Our target is a protein from Spirosoma that contains an REase AHJR-like domain, and the sequence we use may cover only one domain of it.

Target sequence: MEIRQQYLQRYLHDIAIDQLVADYQTKGYLVAKEEKIGNHKADLVARKGDEVIVVEVKTGRMTPKKREQIVALGDYVRSHDNYKFMVVVALPPKRKKIDVPNIDHLLFDYLVHRASMPDELNRLSSNTRITGVEEATIDELTVSEENSIMAKGSGVVEVELQHGSGNDKTTITDAFPLTFDVVLKYNEHQELFLANAKSIEIDTASFYE

The site combines an exposed strand, Phe85 to Leu91, with neighbouring helices and loops rich in arginine and lysine. We approach it with a 78-residue minibinder.

Starting design: NDDDDDDDEDMTKEDLEDLLSILLALGNFTLAIFDGDTKLFEGIVASYTVSDNVIEITFNLGDKLVTVRIYDEDFDDN

Co-folded model of the target and the binder:
């Protein structure tokens, strides 16, 4: 008995629409749901000045009818210079992750080339060394036309901690969660680099218990 | 659109691939993907590649491109 599945698809659709309404209204758009545009009906239309954003939200299987609707609406939007078309795929929450290749290395390089060790790591031992970043995943990614990629996510920073002095020095390895909010850009050589870190937060609470 | 609300089954990897092919044929349109109530990403799709458990989407960043991967363990029928 899968009547729940049918309701789930509707809820996913409606949740995406409601969040987009809020987002566009915050940006100053006038937003209408289930609005006619030409001979078509769009799930959402957002207007600001001359700009018109036409949004279709897709859940579930792609049927021939859905294909025809997307193509027809997309063609209509393409025939108008001030119209933009956005297709939104709303999936069940199954912890999907997005990965940008080399994000681990970009975070690691940024952290080791800083002028100073992060205070929360520096206070853990007499000589703390960052040895890697692992398991970095992106929770939110925004790509802009200005060669900027905003990436928010989480990962794990690996360290070596030195304790003791003289002949009693010991080296212990440890790892801590990190969260990041960074800006990535492409350089002249088509290489991705971390241009700006709005934040990199390292959670060392586990060290103290 | 009411027709999109009546489906009984989850979108598959093949469905997403089909949608991506439509977007590429239409040109520079924006794709956004939500994981439940969380928007994962949005951007203009330039190309895509489908392999076993990974869908790679390349977004247009003006005169540059960025490639992201969607790991689709949740799409597979393993």
């Amino acid at each position: 008995m899968e009547i729940r599945q049918q309701y789930l698809q509707r809820y996913l659709h409606d949740i995406a629409i409601d969040q987009l309404v809020a987002d566009y209204q915050t940006k100053g758009y006038l937003v209408a749901k289930e609005e006619k545009i030409g001979n078509h009906k769009a799930d959402l239309v957002a207007r600001k000045g001359d700009e018109v954003i036409v949004v279709e939200v897709k859940t579930g299987r792609m049927t021939p009818k859905k294909r025809e609707q997307i193509v027809a609406l997309g063609d209509y939007v393409r025939s108008h210079d001030n119209y933009k078309f956005m297709v939104v795929v709303a999936l069940p929450p199954k912890r999907k992750k997005i990965d940008v290749p080399n994000i681990d290395h970009l975070l690691f390089d940024y952290l080791v080339h800083r002028a100073s060790m992060p205070d929360e790591l520096n206070r853990l031992s007499s000589n703390t060394r960052i040895t890697g970043v692992e398991e970095a995943t992106i929770d939110e990614l925004t790509v802009s036309e200005e060669n900027s990629i905003m990436a928010k996510g989480s990962g794990v920073v690996e360290v070596e901690l030195q304790h003791g002095s003289g002949n009693d020095k010991t080296t212990i390895t440890d790892a801590f969660p990190l969260t990041f909010d960074v800006v990535l850009k492409y350089n002249e050589h088509q290489e991705l680099f971390l241009a700006n870190a709005k934040s990199i937060e390292i959670d060392t609470a586990s060290f103290y218990e | 659109n009411d027709d999109d609300d009546d489906d009984d089954e989850d979108m598959t990897k093949e469905d997403l691939e089909d949608l991506l092919s439509i977007l590429l044929a239409l040109g520079n349109f924006t794709l956004a993907i939500f994981d439940g109530d969380t928007k994962l990403f949005e951007g203009i799709v330039a190309s895509y590649t489908v392999s076993d458990n990974v869908i790679e989407i390349t977004f247009n960043l003006g005169d540059k491109l960025v490639t992201v991967r969607i790991y689709d363990e949740d799409f597979d029928d393993n």

All the structures and binding effects we discuss are computed, with none measured. At each step we change the current lead, meaning the best design so far, and compare the result with it.

## Step 1: Leu26Glu/Asp37Leu

The sequence containing Leu26Glu/Asp37Leu is predicted to bind more loosely. Leu26, in the binder's second helix, rests against target Gly74 and Asp75. Glutamate gains a salt bridge to Arg78 but brings negative charge close to Asp75, a plausible cost. In a binder loop, Leu37 keeps the backbone hydrogen bond to target Gln19 and adds contact with Ile15. We keep the starting design.

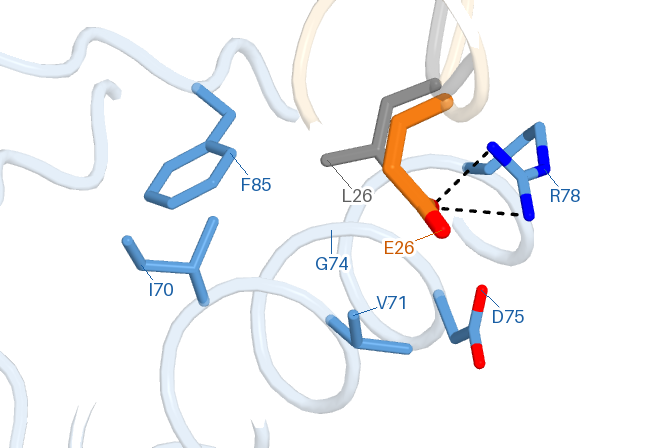
Leu26Glu near target Gly74, Asp75 and Arg78, with the old side chain gray, the new one orange and target residues blue. Each close-up shows one of several predicted models, with close polar atoms joined by dashes; the text counts only contacts that most of the models share.

## Step 2: Asp35Ile/Lys64Glu

Within the binder, Asp35Ile/Lys64Glu leaves predicted affinity about the same. On the first strand, isoleucine gives up the aspartate's hydrogen bond to the backbone of target Lys94 and gains contact with Leu91, perhaps an even trade. Loop residue 64 stays against target Tyr186 and now reaches Gln190. Neither change is kept.

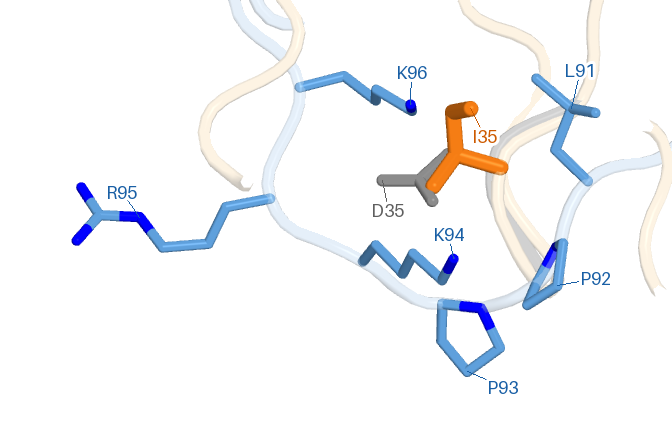
Asp35Ile beside target Leu91, Pro93, Lys94 and Lys96.

## Step 3: Phe29Thr/Leu65Phe

For Phe29Thr/Leu65Phe, the computed binding call is an improvement over the current lead. Binder residue 29, in the loop before the first strand, touches target Phe85 in either form, and Leu26 now reaches Phe85 too. The smaller threonine may make room for it. Residue 65, on the fourth strand, only grazes target Tyr186 before and after. We carry both changes forward.

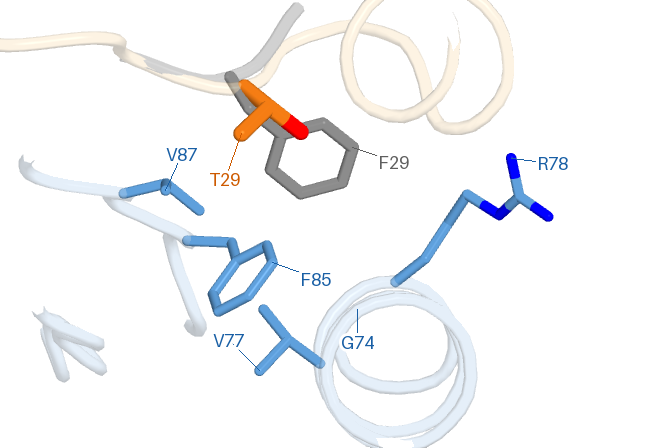
Phe29Thr near target Gly74, Arg78 and Phe85.

## Step 4: Asp7Glu/Asp10Asn

Engineered into the current lead, Asp7Glu/Asp10Asn is predicted to preserve binding. In the binder's first helix, residue 7 loses its salt bridge to target Lys66 and its hold on Gly60 and Arg61. In the following loop, Asn10 turns a glancing approach into hydrogen bonds with target Gln5 and Gln9 and contact with Pro92. Gain and loss may cancel, and the lead stands.

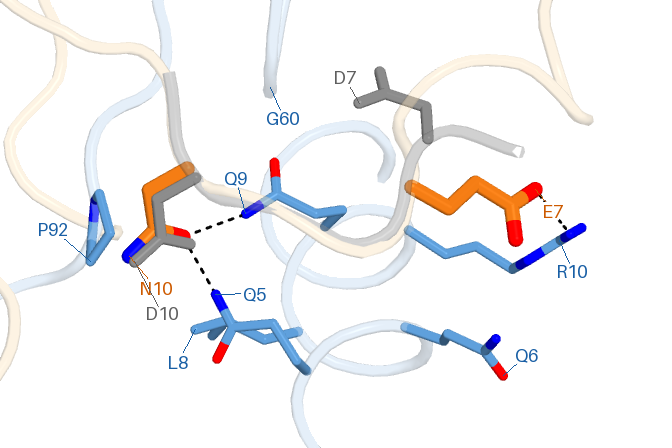
Asp7Glu and Asp10Asn near target Gln5, Gln9, Gly60 and Pro92.

## Step 5: Glu73Asp/Asp74Tyr

Next we evaluate Glu73Asp/Asp74Tyr, which helps binding in the model. Both sit in the loop near the binder's end. Residue 73, previously without a stable contact, makes a backbone hydrogen bond to target Lys96. Tyr74 surrenders a salt bridge to Lys94 but lies against Leu91, Lys94 and Lys96. An aromatic ring may suit the leucine and the lysines' hydrocarbon stems, though we cannot separate the changes. Both join the lead.

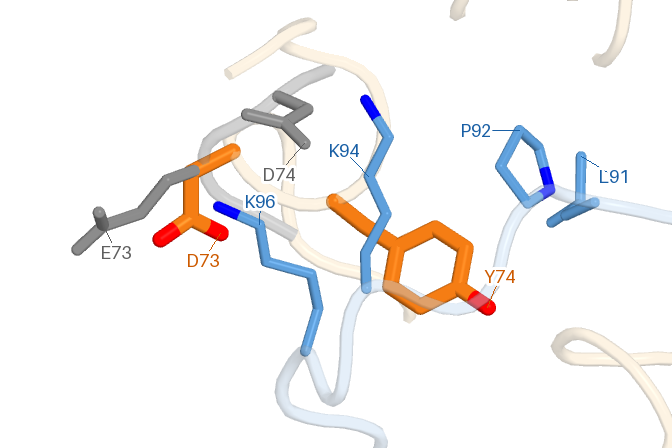
Glu73Asp and Asp74Tyr near target Leu91, Lys94 and Lys96, with the old binder laid onto the new pose.

## Step 6: Asn1Asp/Ala32Asn

With Asn1Asp/Ala32Asn, we expect looser binding. Asp1 places a negative charge at the binder's tip, near target Glu34. On the first strand, Asn32 keeps the backbone pairing with target Val87 and Val89, but sets a polar amide against Met86 and Val88. Either the repulsion or that mismatch could be responsible, and we discard both changes.

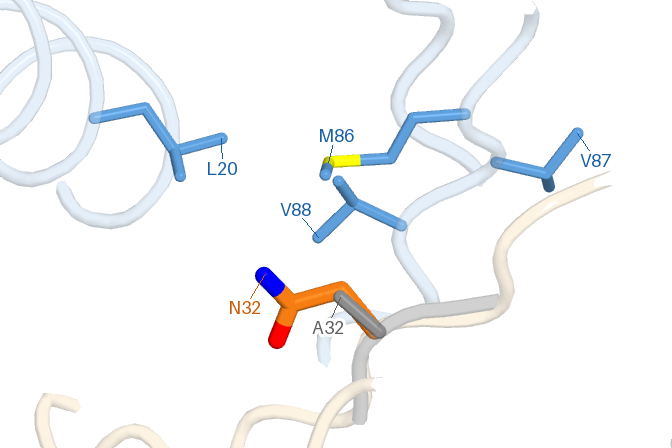
Ala32Asn against target Met86, Val87 and Val88.

## Step 7: Asp37Ser/Glu42Ser

Asp37Ser/Glu42Ser decreases the binder's predicted affinity. Loop residue 37 loses its backbone hydrogen bond to target Gln19, while residue 42, on the second strand, all but leaves target Met86. The small serines seem to thin out the interface, despite a salt bridge gained between binder Asp35 and target Lys96. The lead stays.

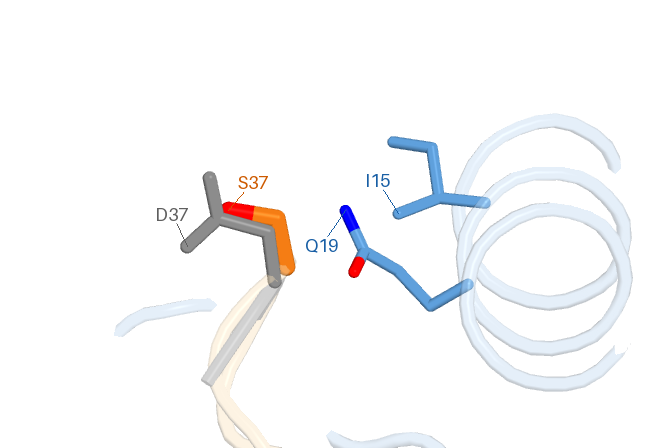
Asp37Ser near target Ile15 and Gln19.

## Step 8: Asp6Gly/Leu26Asn

The call for Asp6Gly/Leu26Asn is weaker predicted binding than the current lead. Glycine removes the first helix's hydrogen bond to target Thr59 and a salt bridge to Lys66, and it generally destabilizes helices. Binder Asn26 adds a hydrogen bond to target Arg78 but lets go of Phe85. As in step 1, a polar gain at Arg78 comes without an overall benefit, so we move on.

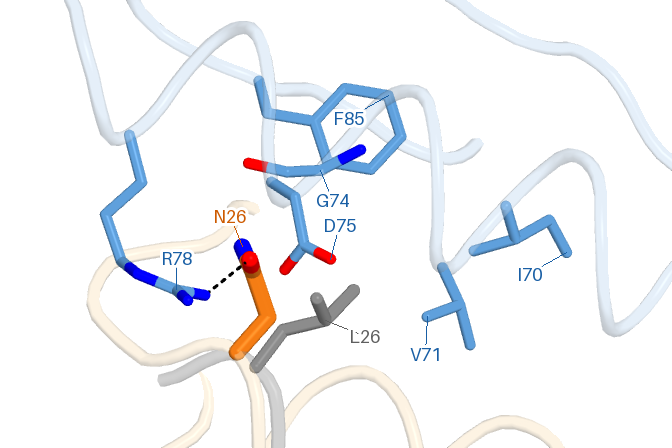
Leu26Asn near target Gly74, Arg78 and Phe85.

## Step 9: Leu26Ile/Tyr71Phe

Introduced into the current lead, Leu26Ile/Tyr71Phe loosens modelled binding. Ile26 keeps leucine's contacts with target Gly74, Arg78 and Phe85, although its branching near the backbone suits a helix less well. On the binder's fourth strand, removing the tyrosine hydroxyl costs a hydrogen bond to target Asp99, and contact with Lys97 goes too. Either could matter, and neither change is kept.

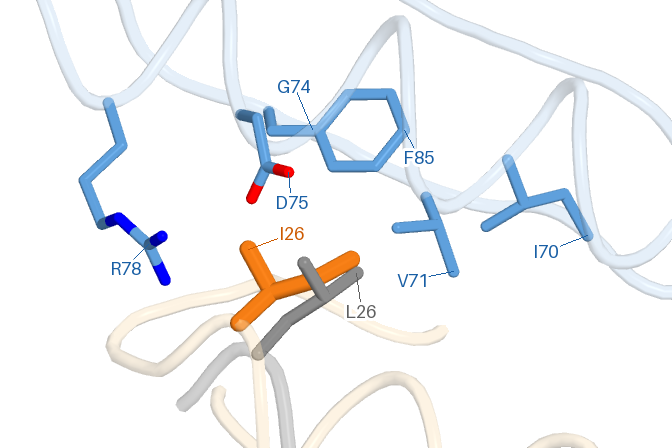
Leu26Ile near target Gly74, Arg78 and Phe85.

## Step 10: Asp10Leu/Phe41Gln

We now evaluate Asp10Leu/Phe41Gln, which is predicted to help binding. Where binder Asp10 only brushed the surface, leucine settles against target Gln5, Gln9 and Pro92. On the second strand, Gln41 abandons target Leu141 and Val143. The binder shifts: its Met11 pairs backbones with target Thr59, Leu16 meets Val89, and Leu19 meets Lys58. The benefit may come from this reseating as a whole, and we adopt both changes.

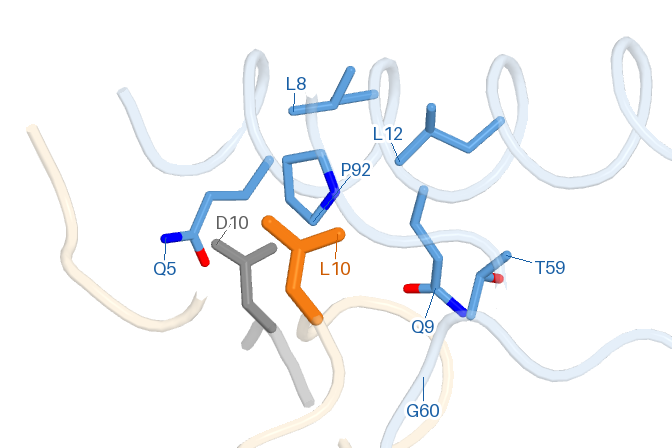
Asp10Leu among target Gln5, Gln9 and Pro92.

## Step 11: Leu10Gln/Leu19Ile

The sequence containing Leu10Gln/Leu19Ile should bind about as tightly, according to the prediction. Binder Gln10 still touches target Gln5 and Pro92, though not Gln9, suggesting that this position need not be hydrophobic. In the second helix, Ile19 stays with target Lys58 and Met62 and swaps Val87 for Val89. We retain the leucines.

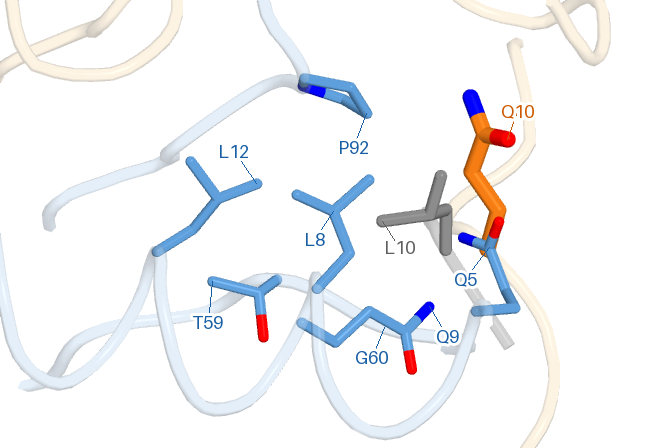
Leu10Gln among target Gln5, Gln9 and Pro92.

## Step 12: Glu9Lys/Phe65Leu

Within the binder, Glu9Lys/Phe65Leu barely alters computed affinity. Loop residue 9 loses its salt bridge to target Arg61 yet stays alongside it, so that charge pair appears dispensable. Residue 65 has no lasting target contact either way. Restoring its leucine without apparent cost hints that Thr29 mattered more in step 3. The lead is unchanged.

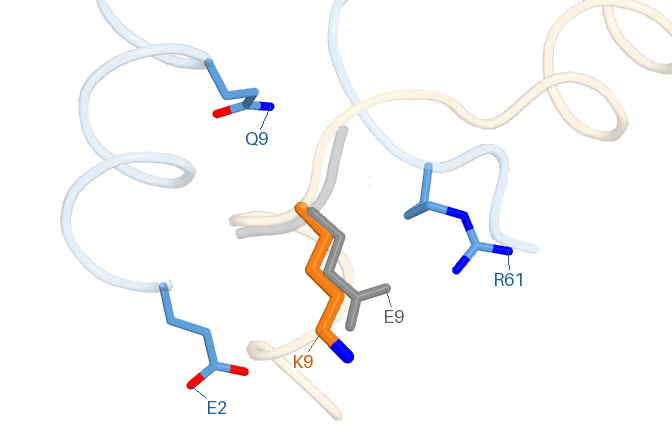
Glu9Lys near target Glu2, Gln9 and Arg61.

## Step 13: Leu10Phe/Asn78Val

For Leu10Phe/Asn78Val, the predicted call is level with the current lead. The binder's new ring keeps leucine's partners and also reaches target Leu8 and Leu12, while the terminal Val78 finds Pro92. Notice that a wider footprint need not improve the prediction, and the contacts do not tell us why. We keep neither change.

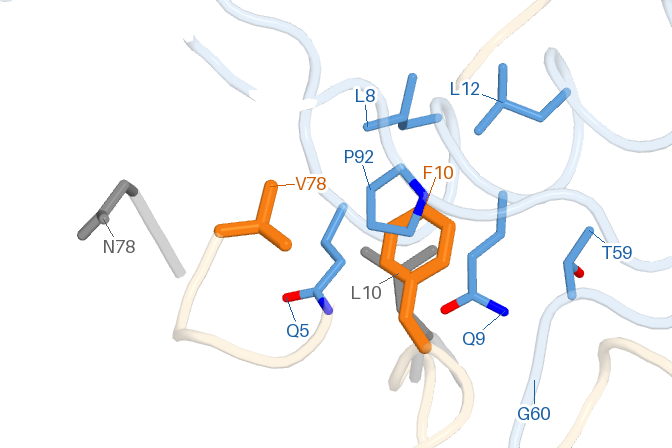
Leu10Phe and Asn78Val near target Leu8, Leu12 and Pro92.

## Step 14: Met11Gln/Leu26Ile

Built into the current lead, Met11Gln/Leu26Ile loosens predicted binding. The binder's loop methionine lies against target Lys58, Gly60 and Val89 and pairs with the Thr59 backbone. Glutamine loses all of this and merely skims Arg61. Ile26, meanwhile, exchanges target Phe85 for Ile70. Losing a hydrophobic anchor is a likely cost, but Ile26 also featured in the setback of step 9. Both are dropped.

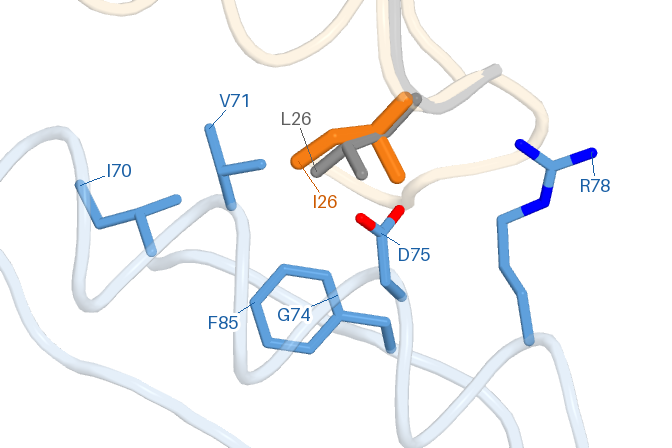
Leu26Ile near target Ile70, Gly74 and Phe85.

## Step 15: Asp6Glu/Asp18Gln

Our evaluation of Asp6Glu/Asp18Gln finds that it neither helps nor hurts modelled binding. Binder residue 6, without a steady partner in this lead, now just grazes target Thr63. In the second helix, Gln18 reaches target Arg67 and hydrogen-bonds to it. Exposed polar groups can bond to water as well, which may explain the lack of gain. The lead holds.

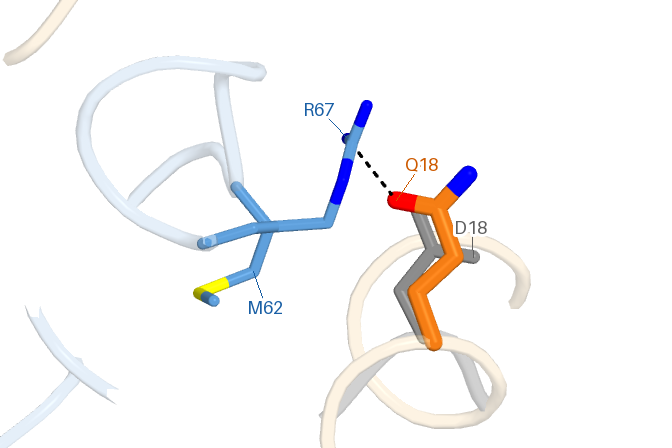
Asp18Gln near target Met62 and Arg67.

## Step 16: Thr30Leu/Ile70Trp

A binder carrying Thr30Leu/Ile70Trp is expected to bind more loosely. On its first strand, Leu30 retains backbone bonds to target Phe85 and Val87 and contact with Met86. On its fourth, Trp70 still touches target Leu91. Elsewhere, binder Leu31 parts from target Val89, and Leu19 from Lys58, so the added bulk may disturb the neighbours. We discard the pair.

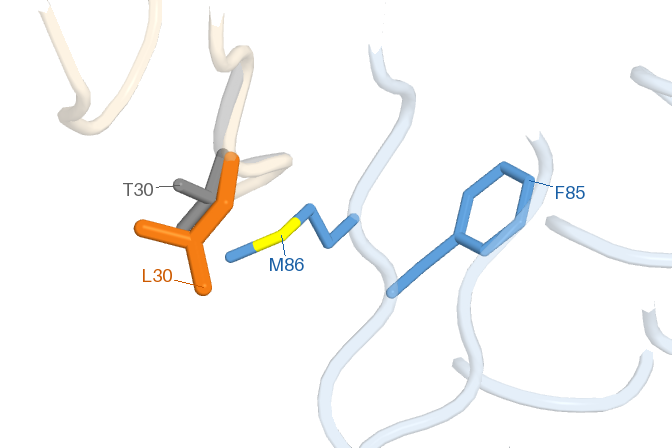
Thr30Leu beside target Phe85 and Met86.

## Step 17: Asp8Arg/Leu26Phe

Asp8Arg/Leu26Phe leaves the binder's predicted affinity essentially unaltered. Residue 8, in the first helix, touches target Gln6 with either charge. Phe26 loses the backbone hydrogen bond to target Arg78 but spreads across Val71, Gly74, Arg78 and Phe85. This patch appears to accept a large hydrophobic side chain, but we stay with the current lead.

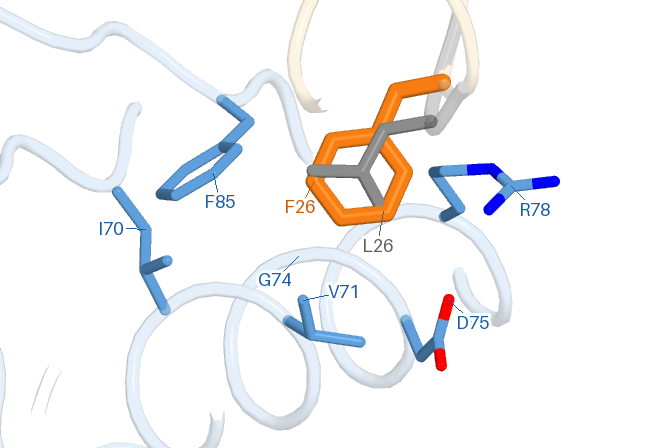
Leu26Phe among target Val71, Gly74, Arg78 and Phe85.

## Step 18: Asp15Asn/Leu31Asn

For Asp15Asn/Leu31Asn, predicted binding is far weaker than for the current lead. In the binder's second helix, Asn15 loses both the salt bridge to target Arg61 and the hydrogen bond to the Met62 backbone. On the first strand, Asn31 trades hydrophobic contact with target Val89 for a hydrogen bond to the Val87 backbone. Either loss could be serious, and neither change is kept.

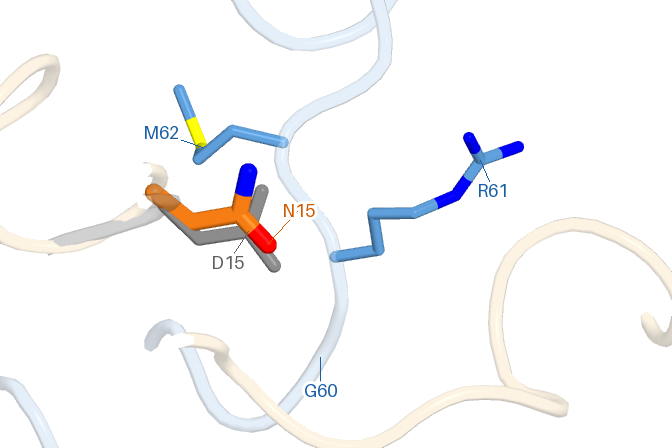
Asp15Asn near target Gly60, Arg61 and Met62.

## What this target wants

The best design is the lead from step 10, carrying Asp10Leu/Phe29Thr/Phe41Gln/Leu65Phe/Glu73Asp/Asp74Tyr. It is predicted to bind far better than the start, and its modelled interface is confident.

Final design: NDDDDDDDELMTKEDLEDLLSILLALGNTTLAIFDGDTKLQEGIVASYTVSDNVIEITFNLGDKFVTVRIYDDYFDDN

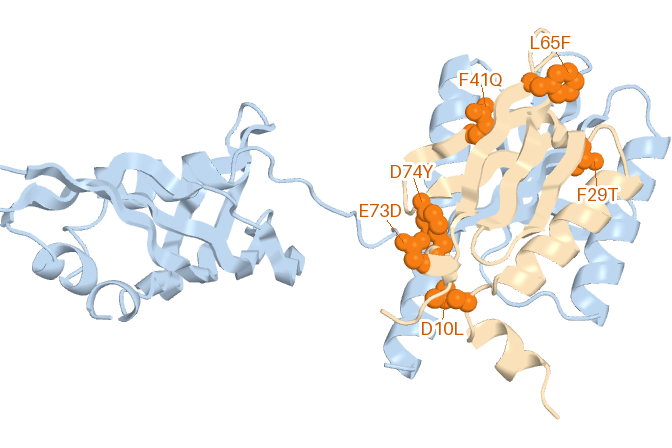
The final complex, with the target pale blue, the binder pale orange and side chains that differ from the start as orange spheres.

The predictions favor a binder strand, through Thr30, Ala32 and Phe34, paired with the backbone of target Phe85 to Leu91. Around it, hydrophobic Met11, Leu16, Leu19, Leu23 and Leu31 cover target Val87, Val89 and their surroundings. Leucine or phenylalanine at binder position 26, with threonine at 29, suits the Gly74 and Phe85 patch. Tyr74 fits against target Leu91 and Lys94, while binder position 10 accepts leucine, glutamine or phenylalanine.

Among charges, the predictions favor keeping binder Asp15 facing target Arg61, along with Asp37 near Gln19, whereas binder positions 8 and 9 tolerate reversal. They argue against polar replacements at binder positions 11, 26, 31 and 32, isoleucine at 26, and added bulk at 30 and 70. Because the changes came in pairs, each of these preferences remains an inference.